Biochemist: The target is a putative prophage repressor from the Terrabacteria group, possibly a single domain of it: MIVREQNTARNGDIVVALLDGEEATVKRFYKERDYIRLQPENNYMEPIYSQNVTILGKVVGLYRRL

The starting antibody Fv, numbered sequentially along each chain, is: VH: EVKLVESGGGLVKPGGSLKLSCAASGFTLSYQLISWVRQTPEKRLEWVATILTNSGLRYSLDSVKGRFTFFRDNARNTLYLQMSSLRSEDTAMYFCSRSYGGRGLAYWGQGTLVTVSS VL: DVLMTQTPLSLPVGLGDQASISCRSSQSLLDDNGDNYLEWYLQKPGQSPKLLIYKASNRASGVPDRFSGSGSGTDFTLKISRVEAEDLGVYYCFQTFSDEYTFGGGTKLEIK

Backbone model:
Amino acid sequence: MIVREQNTARNGDIVVALLDGEEATVKRFYKERDYIRLQPENNYMEPIYSQNVTILGKVVGLYRRL
Amino acid sequence: EVKLVESGGGLVKPGGSLKLSCAASGFTLSYQLISWVRQTPEKRLEWVATILTNSGLRYSLDSVKGRFTFFRDNARNTLYLQMSSLRSEDTAMYFCSRSYGGRGLAYWGQGTLVTVSS
Amino acid sequence: DVLMTQTPLSLPVGLGDQASISCRSSQSLLDDNGDNYLEWYLQKPGQSPKLLIYKASNRASGVPDRFSGSGSGTDFTLKISRVEAEDLGVYYCFQTFSDEYTFGGGTKLEIK
Repeated sequence: MIVREQNTARNGDIVVALLDGEEATVKRFYKERDYIRLQPENNYMEPIYSQNVTILGKVVGLYRRL
Repeated sequence: EVKLVESGGGLVKPGGSLKLSCAASGFTLSYQLISWVRQTPEKRLEWVATILTNSGLRYSLDSVKGRFTFFRDNARNTLYLQMSSLRSEDTAMYFCSRSYGGRGLAYWGQGTLVTVSS
Repeated sequence: DVLMTQTPLSLPVGLGDQASISCRSSQSLLDDNGDNYLEWYLQKPGQSPKLLIYKASNRASGVPDRFSGSGSGTDFTLKISRVEAEDLGVYYCFQTFSDEYTFGGGTKLEIK
């Protein structure tokens, strides 16, 4: 993954985020009224709802080693 | 696979207390939105509260604030509703429900009956 | 807070008929992003409510395409294009726009 370092996100961005300052996750970001929803890319994982999310960066690309 | 089971309902006198349980299986309660909805004897549905399980965020009816409190037991994967100062108008079938992906109350338990009667 | 008014209170239909249920809110449920915070639920006898429609017009997973939701702002409609026996029960609209969420009073769908 190629990640741009930034501390903000827009709805639908795939972000690298810290939950409660401790757990890292990669999910789609949605800002809702009083909390953030972090939506998984696959339907086997559960969405995460939290008020304490720190954005570390935005996923902007993928690369493959040749 | 996702399942919610309510328990702890019963008959209690006005002014009494009761603790309801919402036991989850097929998912972990961490970082979830859980709602309590009750159905009165007249079949009206009333939203009671929505809880964000990993924070202090609570939305609830004004009429239950200070009387209904919520806490979680991670080891049992269970959310509790502690009711106190119960009134006859709190008589209802109590459901817990879970939101999924910003799409409303997608998963419901079967309910537990609370009767407040003198 | 937001009053939700459903009509009719009771809707007798024949199997295979179209059914139409109205829900009106005392204030707009439309947010700045164009989303209506209005949901529809069906409660069959002896069962818990089941989500049918979210954001006014999106069918929930597993809901047949004979169910459709429409409307915006204060006026919303649920339509069933071809009523089946499994559709019988009480239908509720529900708003999550305000600080206190409220259900409509319900519409009982029943066979003539």

Structural biologist: Every structure and binding outcome here is a prediction from a modeled interface, not a measurement.

Biochemist: What does heavy-chain R98->K / light-chain N33->D do?

Structural biologist: The arginine forms a salt bridge with target E46, while the asparagine has no stable contact. Predicted affinity holds level, so the starting design remains our reference. Lysine keeps the bridge and lies against E46, and heavy-chain Y100 gains hydrogen bonds to the backbone of target N43 and M45, without evident benefit.

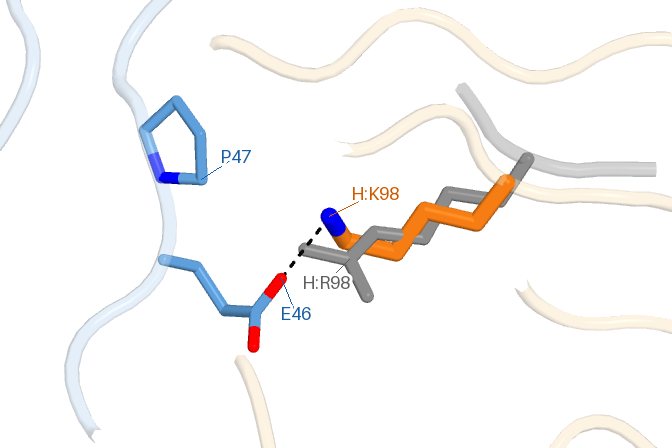
Heavy-chain R98->K near target E46 and P47, with the old side chain gray, the new one orange and target residues blue. Dashes in these pictures mark polar contacts in a single prediction; the text counts only contacts that most of the models share.

Biochemist: And heavy-chain L52->W?

Structural biologist: This CDR-H2 leucine rests against target Y49, S50 and Q51. Predicted affinity falls. The variant cannot be placed reliably on the target, but the indole may be too large for that space.

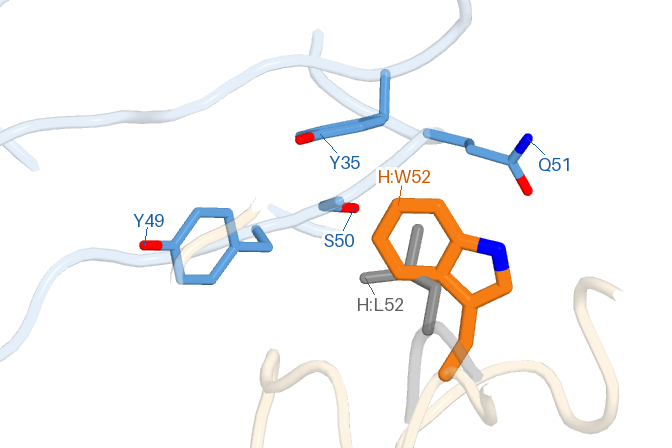
Heavy-chain L52->W with target Y35, Y49, S50 and Q51.

Biochemist: What about heavy-chain F27->M / L33->T, in CDR-H1?

Structural biologist: The phenylalanine contacts target E46, and the leucine meets target Y35 and Y49. Here predicted affinity falls, leaving the binding geometry uncertain. Small, polar threonine probably covers those rings poorly, though either mutation could be responsible.

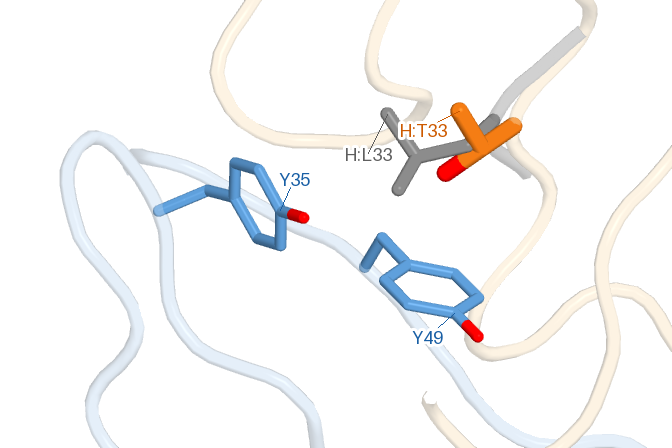
Heavy-chain L33->T, overlaid on the reference pose, beside target Y35 and Y49.

Biochemist: How does light-chain F97->D / S98->W fare?

Structural biologist: In CDR-L3, the phenylalanine's backbone hydrogen-bonds to target R33, which the serine only grazes. Predicted affinity is essentially unchanged. Aspartate keeps the backbone bond and adds a salt bridge to R33, while tryptophan finds no lasting partner. The cost of shedding water may offset the new charge pair.

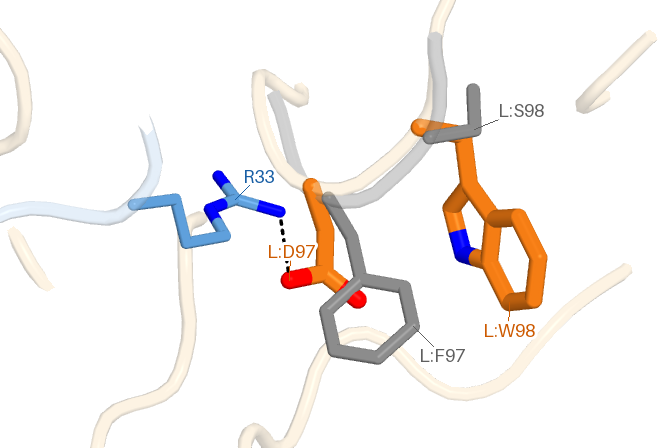
Light-chain F97->D / S98->W with target R33.

Biochemist: What happens with heavy-chain L52->Y?

Structural biologist: It replaces the same leucine against target Y49, S50 and Q51, and predicted affinity falls. No dependable pose emerges. Taken with the tryptophan variant, this suggests that the site suits a compact aliphatic side chain better than a ring.

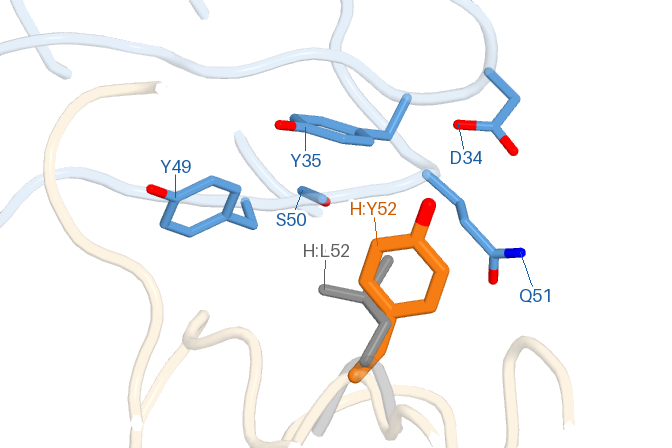
Heavy-chain L52->Y among target D34, Y35, Y49, S50 and Q51.

Biochemist: And heavy-chain R98->K alone?

Structural biologist: Exchanging the arginine that pairs with target E46 leaves predicted affinity about where it is. Lysine lies against E46 and makes the same salt bridge, so either positive side chain seems to serve in this setting.

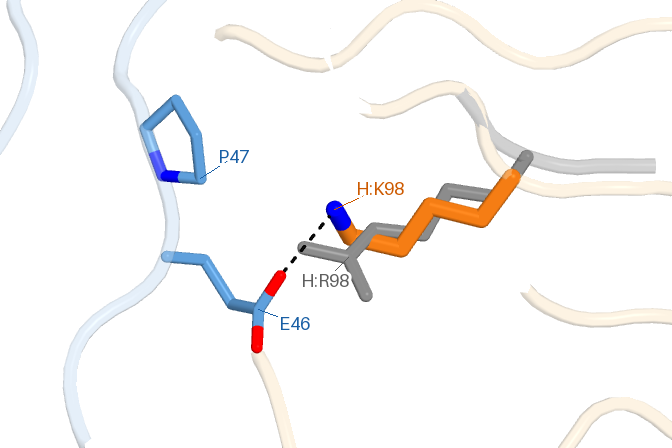
Heavy-chain R98->K beside target E46 and P47.

Biochemist: What comes of light-chain T96->D?

Structural biologist: The threonine just brushes target R33. Predicted affinity hardly moves. Aspartate makes no consistent contact, and light-chain F97 loses its backbone bond to R33, while heavy-chain R98 and Y100 settle against target E46. A nearby opposite charge evidently does not guarantee a salt bridge.

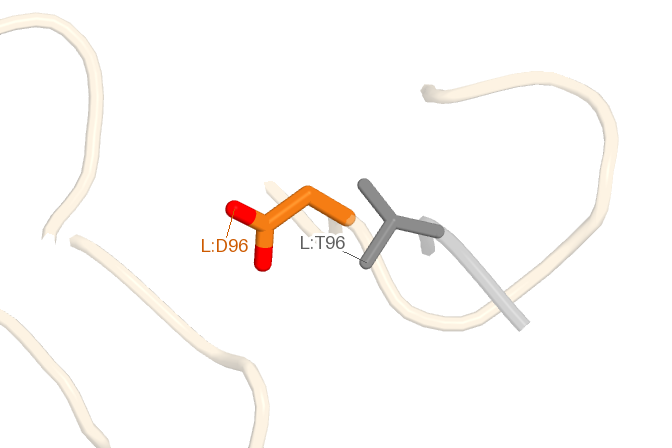
Light-chain T96->D, with no target residue close enough to show.

Biochemist: How about heavy-chain S55->M?

Structural biologist: This CDR-H2 serine touches target Q51 and hydrogen-bonds to it. With methionine, predicted affinity falls. Its placement is too uncertain to describe, but losing the hydroxyl and adding bulk are both plausible causes.

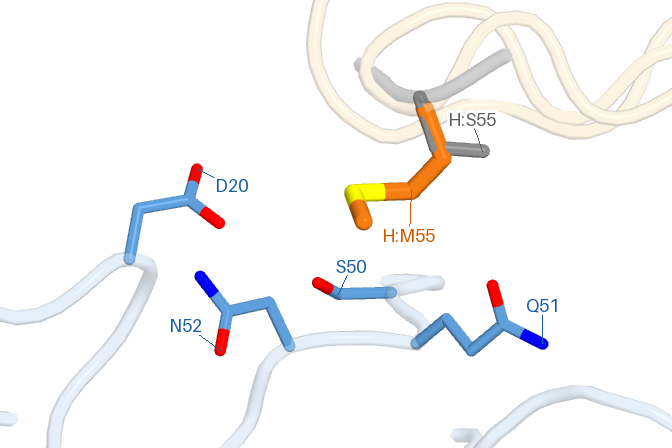
Heavy-chain S55->M with target D20, S50, Q51 and N52.

Biochemist: And light-chain Y101->K?

Structural biologist: The tyrosine makes only glancing contact with target R33, and predicted affinity stays much the same. Lysine does not engage the target, so there is probably little to lose here in this reference.

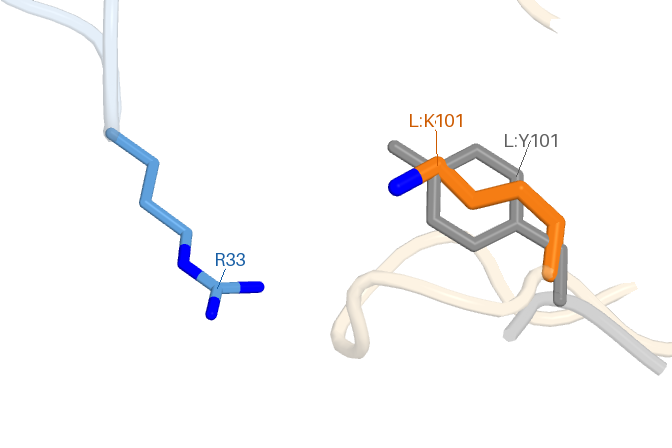
Light-chain Y101->K near target R33.

Biochemist: What does heavy-chain Y31->V change?

Structural biologist: This CDR-H1 tyrosine lies across target L19, D20, I48, Y49 and S50. It hydrogen-bonds to D20 and pairs backbone to backbone with Y49. Predicted affinity falls, and the complex has no trustworthy arrangement. Valine presumably cannot span that patch, and it has no hydroxyl to offer the aspartate.

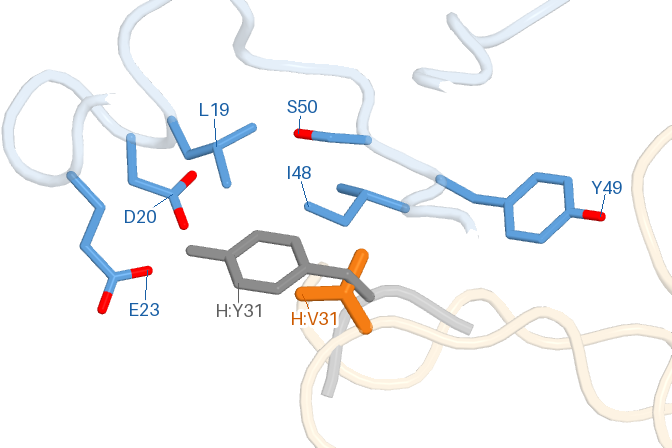
Heavy-chain Y31->V, overlaid on the reference pose, with target L19, D20, E23, I48, Y49 and S50.

Biochemist: What about heavy-chain G104->I?

Structural biologist: This CDR-H3 glycine has no regular contact with the target. Predicted affinity rises, and the variant becomes the reference. Isoleucine makes no steady contact either, but the partners of target R33 change. Heavy-chain Y59 leans on it, and light-chain Y101 hydrogen-bonds to it as the bond from light-chain F97 disappears. Heavy-chain R103 also brings a potentially repulsive positive charge close. Replacing a flexible glycine may reshape the loop and so act indirectly.

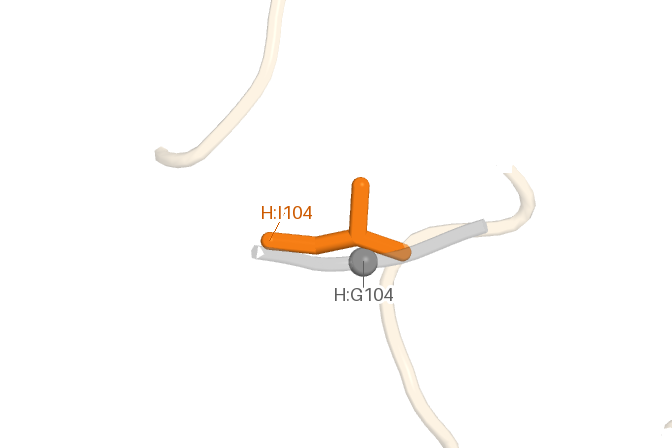
Heavy-chain G104->I, with no target residue near enough to draw.

Biochemist: On that reference, what does heavy-chain S99->T do?

Structural biologist: The serine skims target Y49. There is no real shift in predicted affinity, so the mutation is not kept. Threonine also only skims Y49, suggesting that its extra methyl finds little use. Elsewhere, heavy-chain Y100 gains a hydrogen bond to target Q39.

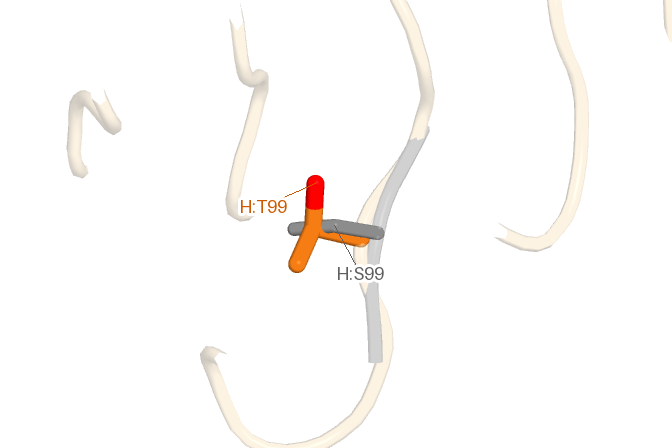
Heavy-chain S99->T, with no target residue within drawing range.

Biochemist: And heavy-chain R98->K, now alongside I104?

Structural biologist: In this reference the arginine scarcely reaches target E46. Predicted affinity rises, making this the new reference. Lysine restores the salt bridge, heavy-chain F27 returns to E46, and heavy-chain Y100 bonds to the backbone of target N43 and M45, although some packing against target Y49 and Q51 is lost. Lysine probably helps now because there is a missing bridge to repair, whereas the starting design already has one.

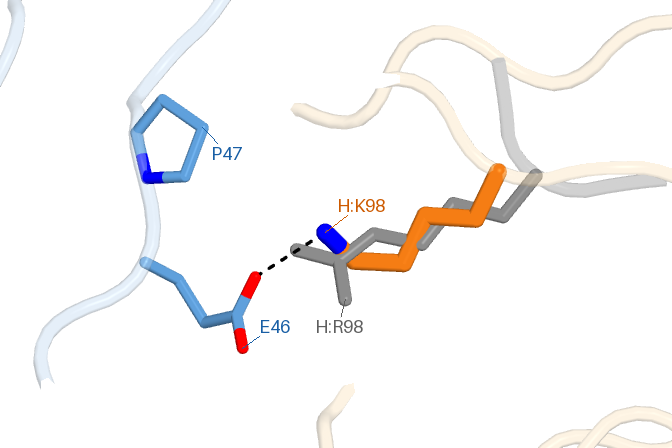
Heavy-chain R98->K with target E46 and P47.

Biochemist: With that lysine in place, how does heavy-chain S99->T fare?

Structural biologist: The serine still grazes target Y49. This time predicted affinity falls. Threonine has no stable contact, heavy-chain F27 leaves target E46, and heavy-chain Y100 loses its bonds to target N43 and M45. The branched side chain may shift this version of the loop, at a cost that a new backbone bond from heavy-chain G101 to target Y35 does not repay.

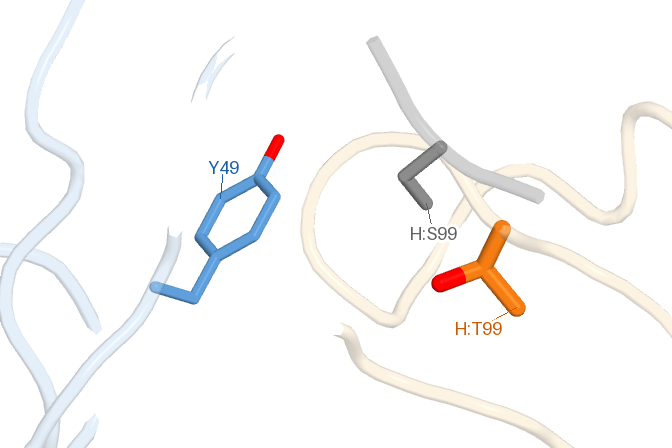
Heavy-chain S99->T beside target Y49.

Biochemist: What happens with heavy-chain L57->T / R103->I?

Structural biologist: The leucine covers target D34, Y35 and Q51, and the arginine presses against target R33 despite their like charges. Predicted affinity falls. Threonine keeps only Q51, adding a hydrogen bond to it, and isoleucine just reaches Y35. Heavy-chain Y59 also loses its bond to the backbone of target D34. Lost packing may outweigh any relief from repulsion, but the effects of the two mutations cannot be separated.

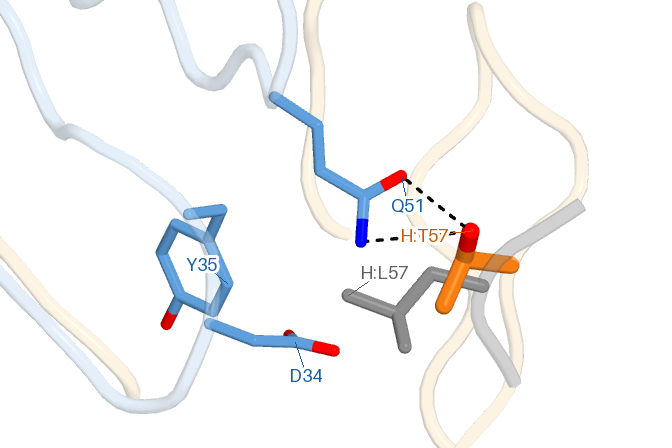
Heavy-chain L57->T with target D34, Y35 and Q51.

Biochemist: And heavy-chain S99->T / I104->Q?

Structural biologist: The serine lightly touches target Y49, and the isoleucine has no consistent target partner. Predicted affinity rises, and both mutations enter the reference. Threonine now sits against Y49, while glutamine makes no lasting contact. Heavy-chain R103 forms a salt bridge with target E32, and the heavy-chain G101 backbone bonds to target R37. Bonds from heavy-chain Y100 to target N43 and from heavy-chain G102 to target Y49 are lost. Since threonine alone is unfavorable on the same reference, glutamine may let the loop accommodate it, but no variant tests glutamine alone.

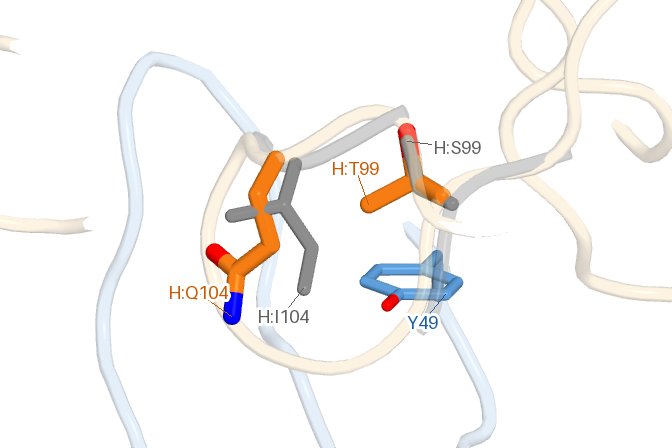
Heavy-chain S99->T / I104->Q near target Y49.

Biochemist: What about heavy-chain S55->F / light-chain Y101->D?

Structural biologist: The serine hydrogen-bonds to target Q51, and the tyrosine to target R33. Predicted affinity falls, so the reference stands. Phenylalanine contacts target S50, Q51 and N52, aspartate forms a salt bridge with R33, and heavy-chain R58 pairs with target D34. However, heavy-chain L57 loses its hold on target D34, Y35 and Q51. Bulk at heavy-chain position 55 may displace it, which would fit the methionine result, though the light-chain mutation could contribute.

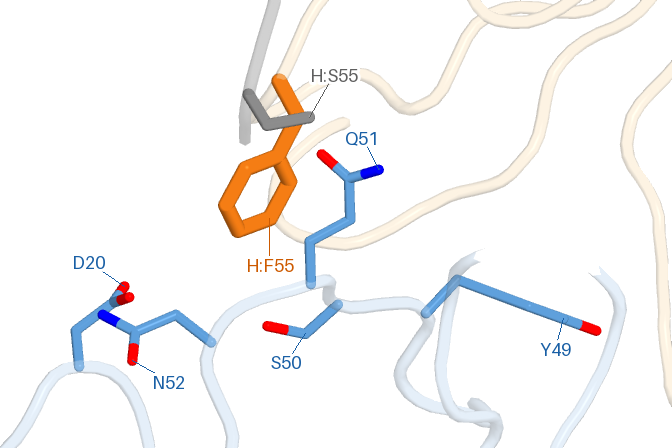
Heavy-chain S55->F with target D20, Y49, S50, Q51 and N52.

Biochemist: Which design comes out best overall?

Structural biologist: The one carrying heavy-chain R98->K / S99->T / G104->Q. Its predicted affinity is far above the starting design's, and its interface is modeled with moderate confidence. Its sequence is: VH: EVKLVESGGGLVKPGGSLKLSCAASGFTLSYQLISWVRQTPEKRLEWVATILTNSGLRYSLDSVKGRFTFFRDNARNTLYLQMSSLRSEDTAMYFCSKTYGGRQLAYWGQGTLVTVSS VL: DVLMTQTPLSLPVGLGDQASISCRSSQSLLDDNGDNYLEWYLQKPGQSPKLLIYKASNRASGVPDRFSGSGSGTDFTLKISRVEAEDLGVYYCFQTFSDEYTFGGGTKLEIK

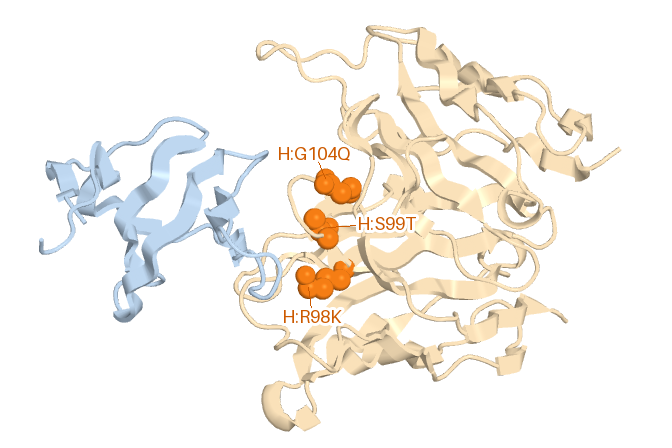
The final complex, with the target pale blue, the antibody pale orange and side chains that differ from the start as orange spheres.

Biochemist: So what does this target want from a binder?

Structural biologist: The predictions favor a heavy-chain grip around the target strand from I48 to S50. On the heavy chain, that means tyrosine at 31 to span the patch and bond to target D20, leucines at 33, 52 and 57 around target Y35, Y49 and Q51, and a small hydrogen-bonding residue at 55. The evidence for 33 and 57 comes only from paired mutations.

They also favor a positive charge at heavy-chain 98 that reaches target E46, and threonine at 99 together with glutamine at 104, which in the model brings heavy-chain R103 to target E32. Mutations in this loop need judging in combination, since their effects depend on their neighbors.

The predictions argue against aromatic rings at heavy-chain 52, bulk at 55 and shrinking 31. Adding acidic light-chain residues near target R33 brings no predicted gain in these variants, even when a salt bridge forms.